The target is a bacterial mitomycin resistance protein: MLTNLTALPNIGKAIASDLMAIGIDSSDDLKGKDPQKVFNDLKTVMGHRHDPCVYYTLLSVKHFIDTGESLPWWKFTAKGKADLASSARRTS

The starting antibody Fv, with its heavy and light chains each numbered sequentially: VH: QVQLVESGGGLIQPGGSLRLSCAVSGFTFDDYLMTWVRQAPGKGLEWVSVILDETDFSYADSVVGRFTISRDNSKNTLYLQMNSLRAEDTAVYYCASYGPEYFRNGGFDYWGQGTLVTVSS VL: DIQMTQSPSTLSASVGDRVTITCRASQSIKDVLAWYQQKPGKAPKLLIYDDDELESGVPSRFSGSGSGTEFTLTISSLQPDDFATYYCQQTIYFSRVTFGQGTKVDIK

Structure prediction before any mutation:
Amino acid sequence: MLTNLTALPNIGKAIASDLMAIGIDSSDDLKGKDPQKVFNDLKTVMGHRHDPCVYYTLLSVKHFIDTGESLPWWKFTAKGKADLASSARRTS
Amino acid sequence: QVQLVESGGGLIQPGGSLRLSCAVSGFTFDDYLMTWVRQAPGKGLEWVSVILDETDFSYADSVVGRFTISRDNSKNTLYLQMNSLRAEDTAVYYCASYGPEYFRNGGFDYWGQGTLVTVSS
Amino acid sequence: DIQMTQSPSTLSASVGDRVTITCRASQSIKDVLAWYQQKPGKAPKLLIYDDDELESGVPSRFSGSGSGTEFTLTISSLQPDDFATYYCQQTIYFSRVTFGQGTKVDIK
Repeated sequence: MLTNLTALPNIGKAIASDLMAIGIDSSDDLKGKDPQKVFNDLKTVMGHRHDPCVYYTLLSVKHFIDTGESLPWWKFTAKGKADLASSARRTS
Repeated sequence: QVQLVESGGGLIQPGGSLRLSCAVSGFTFDDYLMTWVRQAPGKGLEWVSVILDETDFSYADSVVGRFTISRDNSKNTLYLQMNSLRAEDTAVYYCASYGPEYFRNGGFDYWGQGTLVTVSS
Repeated sequence: DIQMTQSPSTLSASVGDRVTITCRASQSIKDVLAWYQQKPGKAPKLLIYDDDELESGVPSRFSGSGSGTEFTLTISSLQPDDFATYYCQQTIYFSRVTFGQGTKVDIK
């Protein structure tokens, strides 16, 4: 059921469906998971839709799970860009 | 009460420059993604540019290199600097916002009344 | 960029009619779609966001549906206030925004 995931901040039906396709069916399934690992796993089902804003969204969800605070995904672009830049250098 | 008020439109010759302003009140301006959308007379809506901050902005291909979007959060004002204007830039220019209460990817919830830019010899 | 194609471009309808407007994307956009209503001389008004969520204050006769590449706006029983031009809009997050070309709903 998508209703549980779409109750999370910044999560619409499309991203919720993609999360379910990789075995994440609820907010509880996200507790303790590394957002960057979830982002990387989503590549298998998202194809061309796999873009950095997906990662920023996952950071906002982690923030909500950890603190209860709902923020727009674009508040996480600075951290998200830094994280993704670090990962790219390490794999090259 | 949220208000977005555009100004700075007018008649300009091709090759000229014009700066549009959008004065915003009724919400915490810094938290909102701001956009310019234009509409040529009798035509549809065309997205022009969007800005969150100094590092997060984007332009339509039709205006990139000629238009510059900026914002001054201390003045609650959005700007569009338009250079090298062409006849096809003739349109009503709207500012619009995407607010924090739209955490999902959605639409622009607040719009100004628009300001007319006419580029003609 | 993602192309958004609306159909029909113009339709004529009577008060009480069920009206359906279609928006097709050139690539999958899933749930990143909004619908706007615009009347002559006025700014657009957001009706639907997230492909099927009603904006506050929008009458329940408006509904959105669809996914992937095909989306519809439905007006279940057309009212006099609904004669207007309707636009779909997509964004892949904030960085690229595209509107459909519009659908004008005229009185029959």

All structures here are models, and the effects on binding are computed estimates that no experiment has tested.

The first candidate combined heavy Leu33Gly, Leu52Ala and Tyr98Lys with light Phe94Ser. Both leucines had rested on the target's Trp74 and Phe94 on its Cys53 and Trp73, while Tyr98 had no consistent partner. The candidate was predicted to bind more weakly, and the starting design remained the template. No reliable pose emerged, perhaps because so much hydrophobic surface had been stripped from around the target's tryptophans.

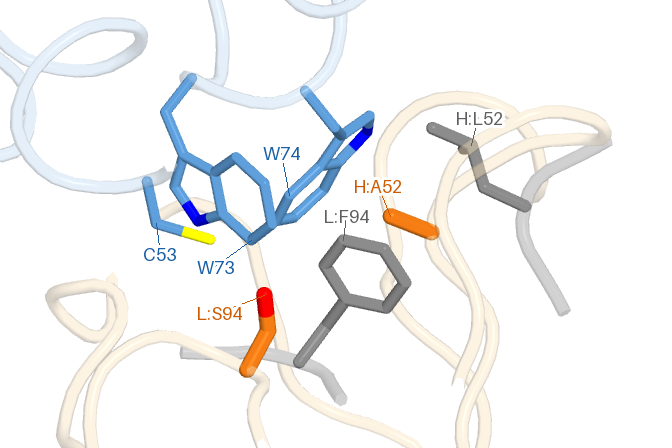
Light Phe94Ser and heavy Leu52Ala near target Cys53, Trp73 and Trp74, with old side chains gray, new ones orange and target residues blue. In every panel, a dashed line is a polar contact in that particular model; the description keeps to bonds found in a majority of the models.

Next came heavy Leu52Ile, Phe103Trp and Gly107Ala, with light Tyr93Phe. Leu52 had touched target Trp74, Phe103 target Asn10, and Tyr93 target Ile15 and Val54; Gly107 had no regular contact. Predicted binding tightened, making this the template. Ile52 now reached both Trp73 and Trp74, Trp103 lay against Pro72, and Phe93 met Cys53, while Ala107 stayed uninvolved. Heavy Thr55 also gained a backbone hydrogen bond to target Lys81. Better nonpolar packing may explain the gain, though no single edit can be credited.

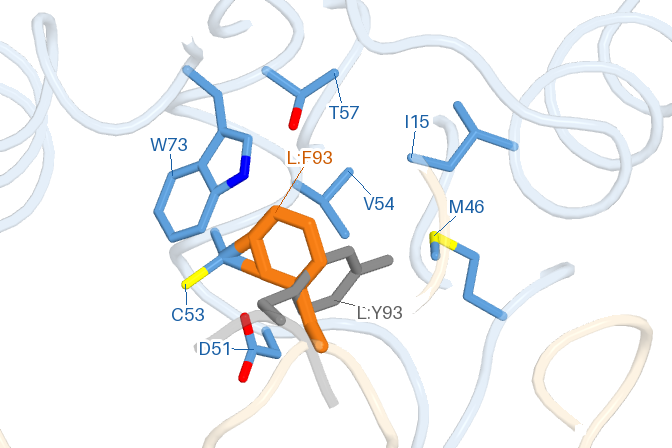
Light Tyr93Phe among target residues including Ile15, Cys53, Val54 and Trp73.

Heavy Arg104His replaced a CDR-H3 arginine that only grazed the target's Thr6, Ile11 and Gly12. By the model, this candidate was more likely to bind, and it was carried forward. His104 settled against Asn10, Ile11 and Gly12, suggesting that a compact ring suited this loop better than a long, charged chain. Neighboring Trp103 gained packing on target Asn10 and a backbone hydrogen bond to Trp73. Light Glu53 formed a salt bridge with target Lys13, although the heavy Thr55 bond disappeared.

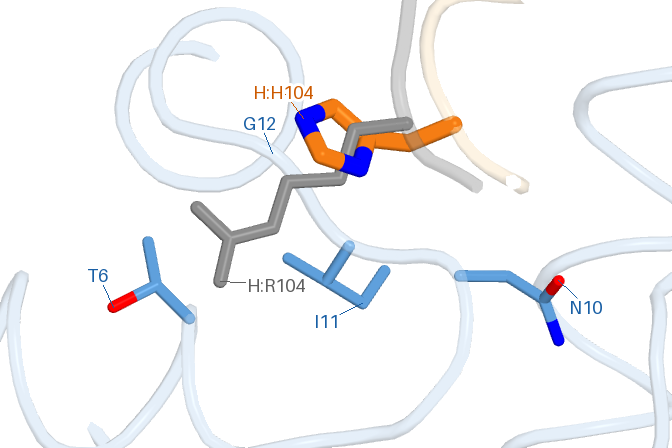
Heavy Arg104His beside target Thr6, Asn10, Ile11 and Gly12.

Heavy Tyr98Gly removed a ring that, in the current template, leaned on target Trp74. Binding was predicted to weaken, so the tyrosine stayed. Glycine made no lasting contact, and heavy Trp103 lost its packing on target Asn10. The tyrosine probably helped cover Trp74 and may also have supported the shape of CDR-H3.

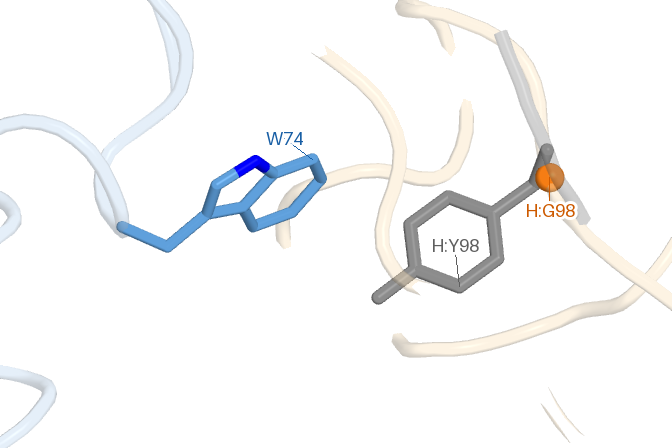
Heavy Tyr98Gly near target Trp74.

Another candidate joined heavy Leu33Tyr to light Lys30Glu, Glu53Arg and Ile92Leu. On the target, Leu33 had contacted Trp74, Lys30 had lain against Ala14, Glu53 had paired with Lys13, and Ile92 had brushed His48. The model judged it less likely to bind, and it was set aside. Tyr33 reached both tryptophans and Leu92 met Arg49, while light Asp31 gained a salt bridge to Lys13 and light Phe93 a contact with Arg49. However, Glu30 hardly touched Ala14 and Arg53 had no partner. The two charge reversals plausibly cost more than the new contacts supplied.

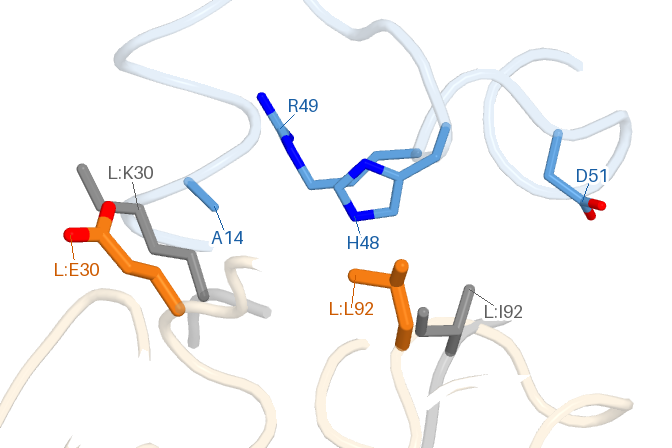
Light Lys30Glu and Ile92Leu with target Ala14, His48, Arg49 and Asp51.

Light Asp31Tyr and Val32Asp changed adjacent positions in CDR-L1. Asp31 had packed against target Lys13 and Ala14 and hydrogen-bonded to their backbone, whereas Val32 had no stable contact. The pair was predicted to bind more tightly and entered the template. Tyr31 kept the packing without those hydrogen bonds, and Asp32 just reached Ala14. Elsewhere on the light chain, Gln27 met target His48 and Asp50 made a backbone hydrogen bond to Lys13, while Glu53 lost its salt bridge. A broad ring may cover this part of the helix well, but the edits were never separated.

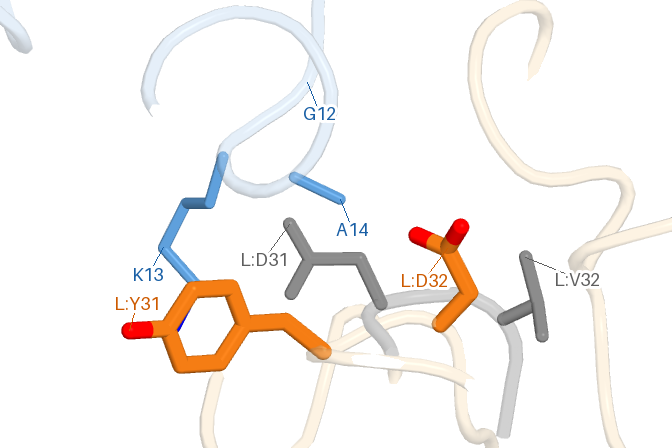
Light Asp31Tyr and Val32Asp beside target Gly12, Lys13 and Ala14.

Heavy Tyr32Phe was then paired with light Lys30Trp. Tyr32 only skimmed target Trp74. Lys30 formed a salt bridge with the target's Asp18, hydrogen-bonded to Ser17 and packed on Ala14 and Arg49, despite sharing the arginine's charge. This candidate was far less likely to bind, by the model, and the template stood. It had no trustworthy pose. Losing the lysine's polar interactions is a reasonable explanation, although the heavy edit could also have contributed.

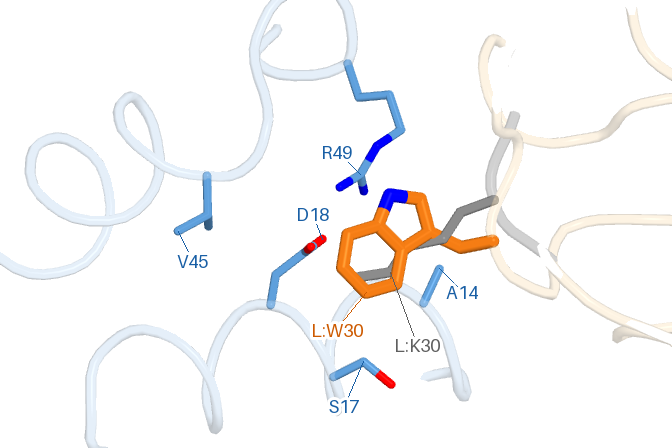
Light Lys30Trp near target Ala14, Ser17, Asp18, Val45 and Arg49.

Heavy Leu33Val, Asp56Thr, Tyr98Phe and Trp103Ile followed. Leu33 and Tyr98 had flanked target Trp74, and Asp56 had a hydrogen bond to Thr77 and a salt bridge to Lys81. Trp103 had spanned the target's Asn10, Leu71, Pro72 and Trp74, with a backbone hydrogen bond to Trp73. Predicted binding was weaker, and none of the edits was kept. Val33 and Phe98 still met Trp74, but Thr56 scarcely reached its partners and Ile103 had no dependable contact. The missing charge and large ring were the likeliest causes.

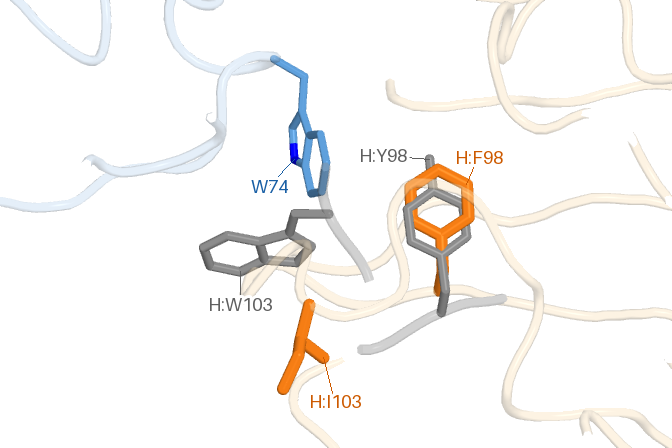
Heavy Trp103Ile and Tyr98Phe near target Trp74, with the old binder laid onto the new pose.

The next candidate carried heavy Asp31Glu, Leu33Phe, Ile52Val and His104Asn. Asp31 had made a backbone hydrogen bond to target Trp74 and a salt bridge to Lys75. Leu33 had touched Trp74, Ile52 both tryptophans, and His104 the target loop from Asn10 to Gly12. The model predicted much weaker binding, leaving the template unchanged. Glu31 kept the hydrogen bond but not the salt bridge, Val52 lost Trp73, and Asn104 lost Gly12. Phe33 added Trp73, and Asn104 bonded to the backbone of Ile11. Several small losses may have accumulated, even though each edit was chemically modest.

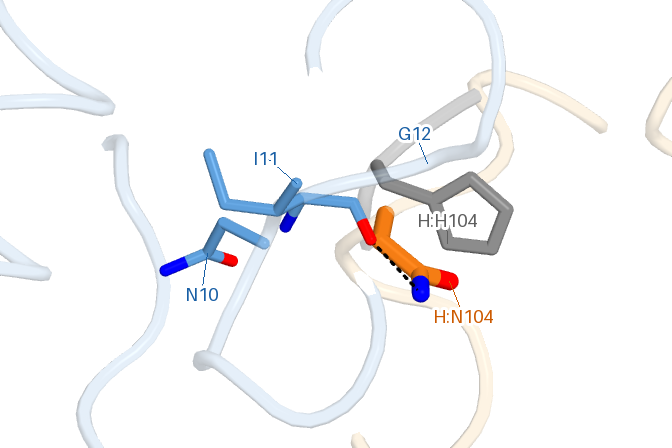
Heavy His104Asn against target Asn10, Ile11 and Gly12.

Heavy Tyr32Val on its own altered a CDR-H1 residue at the very edge of target Trp74. It was predicted to bind far more weakly and was dropped. Valine still grazed Trp74, but the pose shifted: heavy Leu33 left Trp74, Asp56 lost its bond to target Thr77, and Trp103 left target Asn10. Light Asp50 gained contacts with target Lys13. Position 32 may therefore matter through loop shape, which a valine, branched close to the backbone, could disturb.

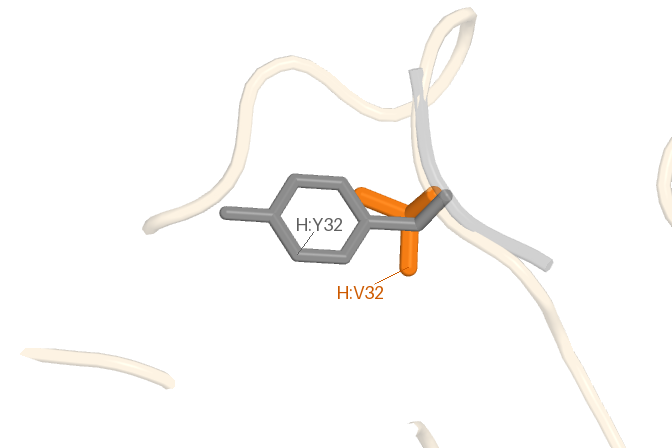
Heavy Tyr32Val, with the old binder laid onto the new pose and no target residue close enough to draw.

On the light chain, Ser28Gly, Asp50Pro, Ile92Leu and Phe93Glu were tried together. Ser28 and Asp50 had made backbone hydrogen bonds to target His48 and Lys13, respectively. Ile92 had rested on target Arg49, and Phe93 on His48 and Asp51. The candidate came out less likely to bind and was not adopted. Both hydrogen bonds and the Arg49 contact survived, and Pro50 added packing on Lys13. Glu93, however, lost the ring's contacts, possibly repelled by target Asp51, and heavy Trp103 slipped off target Asn10.

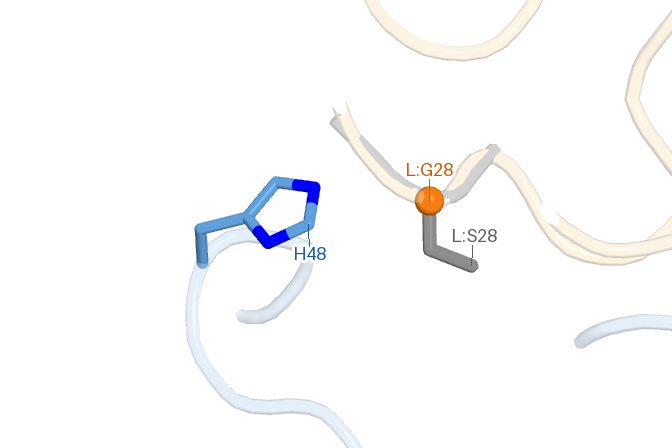
Light Ser28Gly next to target His48.

Heavy Tyr32Gln revisited the tyrosine on the fringe of target Trp74. Predicted binding was essentially unchanged, and the template kept its tyrosine. Glutamine touched Trp74 just as lightly, while heavy Trp103 lost target Asn10 and light Asp50 lost its bond to target Lys13. Those contacts thus seemed dispensable here, as did the ring itself. Unlike valine, glutamine does not branch near the backbone, which may explain why it was tolerated.

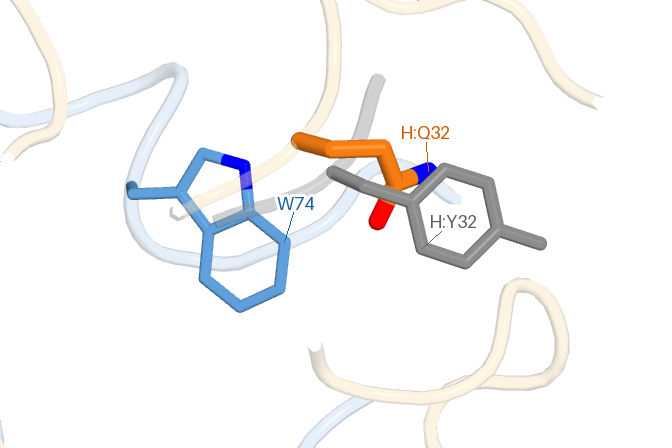
Heavy Tyr32Gln near target Trp74.

Heavy Asp56Tyr and Tyr98Trp were combined with light Ser28Gly and Phe94Tyr. On the target, Asp56 had engaged Thr77 and Lys81, Tyr98 had covered Trp74, Ser28 had bonded to His48, and Phe94 had touched Cys53 and Trp73. Much weaker binding was predicted, so the template held. Tyr56 exchanged its polar partners for Cys53 and Trp73, Tyr94 kept only Trp73, and Gly28 retained its bond. Trp98, heavy Leu33 and heavy Asp31 all lost Trp74, and Asp31 also lost Lys75, though light Glu53 regained target Lys13. The added bulk may have disrupted the fit around the tryptophans.

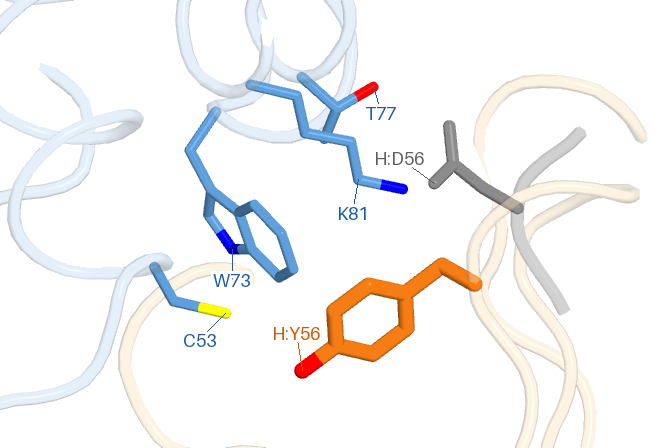
Heavy Asp56Tyr with target Cys53, Trp73, Thr77 and Lys81.

Light Glu55Gln neutralized a CDR-L2 residue with no persistent target contact. By the model, the candidate was about as likely to bind as the template, which was retained. Glutamine made no steady contact either, so this charge probably lay too far from the target to matter.

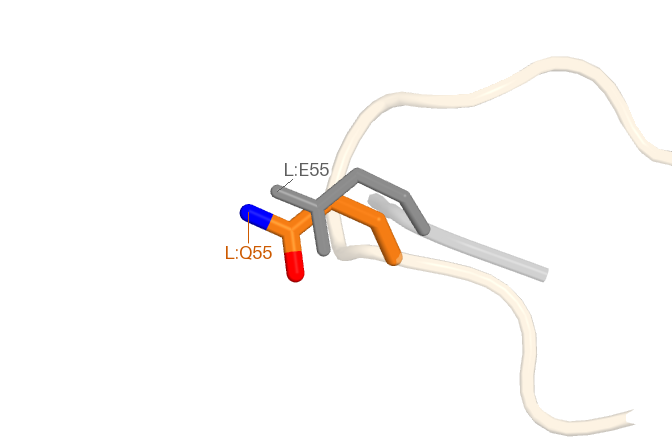
Light Glu55Gln, with no target residue close enough to draw.

Heavy Asp53Thr came with light Ser28Asp, Ile92Val and Phe94Pro. Asp53 had no regular partner, Ser28 had its backbone hydrogen bond to target His48, Ile92 lay on target Arg49, and Phe94 on Cys53 and Trp73. This candidate was predicted to bind more tightly and became the template. All three light positions kept their contacts, and Thr53 just reached target Trp74 and Thr77. Such small differences do not explain the gain, though proline may have stiffened CDR-L3 in a useful shape.

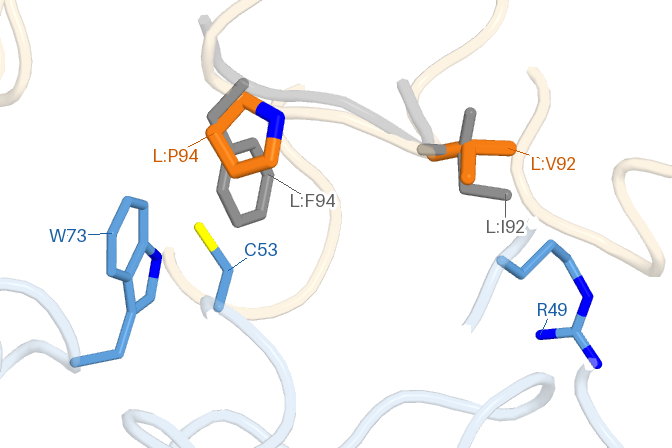
Light Phe94Pro and Ile92Val beside target Arg49, Cys53 and Trp73.

Heavy Tyr32Gln was then tried with light Asp32Asn, Asp50Glu and Phe93Glu. Heavy Tyr32 had grazed target Trp74, and light Asp32 target Ala14. Asp50 had bonded to the target's Lys13, and Phe93 had packed against its His48, Arg49 and Asp51. The model rated the combination far less likely to bind, and it was discarded. Both position 32 contacts stayed marginal, and Glu50 and light Glu53 added interactions with Lys13, but Glu93 again lost the target. That lost packing is the leading suspect, although it was never tested in isolation.

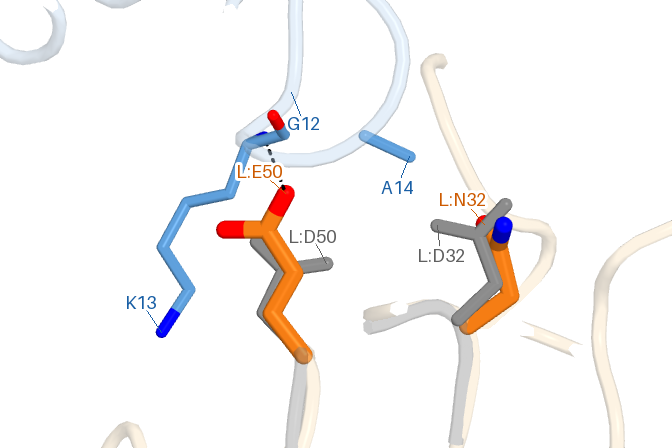
Light Asp50Glu and Asp32Asn near target Gly12, Lys13 and Ala14.

The best design overall was the template that took in heavy Asp53Thr and light Ser28Asp, Ile92Val and Phe94Pro. It also carried heavy Leu52Ile, Phe103Trp, Arg104His and Gly107Ala, and light Asp31Tyr, Val32Asp and Tyr93Phe. Its interface was modeled with confidence, and it was predicted to bind far more tightly than the starting antibody.

Its sequence: VH: QVQLVESGGGLIQPGGSLRLSCAVSGFTFDDYLMTWVRQAPGKGLEWVSVIITETDFSYADSVVGRFTISRDNSKNTLYLQMNSLRAEDTAVYYCASYGPEYWHNGAFDYWGQGTLVTVSS VL: DIQMTQSPSTLSASVGDRVTITCRASQDIKYDLAWYQQKPGKAPKLLIYDDDELESGVPSRFSGSGSGTEFTLTISSLQPDDFATYYCQQTVFPSRVTFGQGTKVDIK

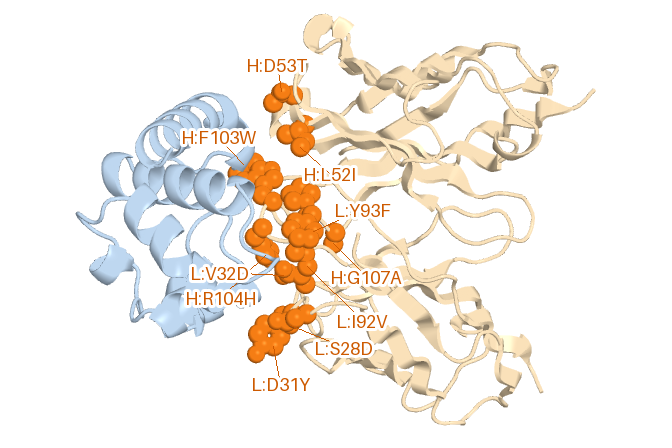
The final complex, with the target pale blue, the binder pale orange and side chains that differ from the start shown as orange spheres.

The predictions favored close hydrophobic cover for the target's Trp73 and Trp74, supplied by heavy Leu33, Ile52, Tyr98 and Trp103 and light Pro94. The target loop from Asn10 to Gly12 suited a compact ring at heavy 104, with histidine preferred to arginine. On the light chain, the favored design placed an aromatic at 31 against target Lys13 and Ala14, and a small hydrophobic residue at 92 and a nonpolar ring at 93 against the target's loop around Arg49.

Around this packing, the model favored complementary charges: light Lys30 for target Asp18, light Asp52 for Lys13, and heavy Asp56 for Lys81. Its results argued against glycine at heavy 98 and valine at heavy 32, each tested alone. With less certainty, since these edits came in groups, they also argued against replacing light Lys30, heavy Asp56 or heavy Trp103, putting glutamate at light 93, or crowding the target's tryptophans with larger rings.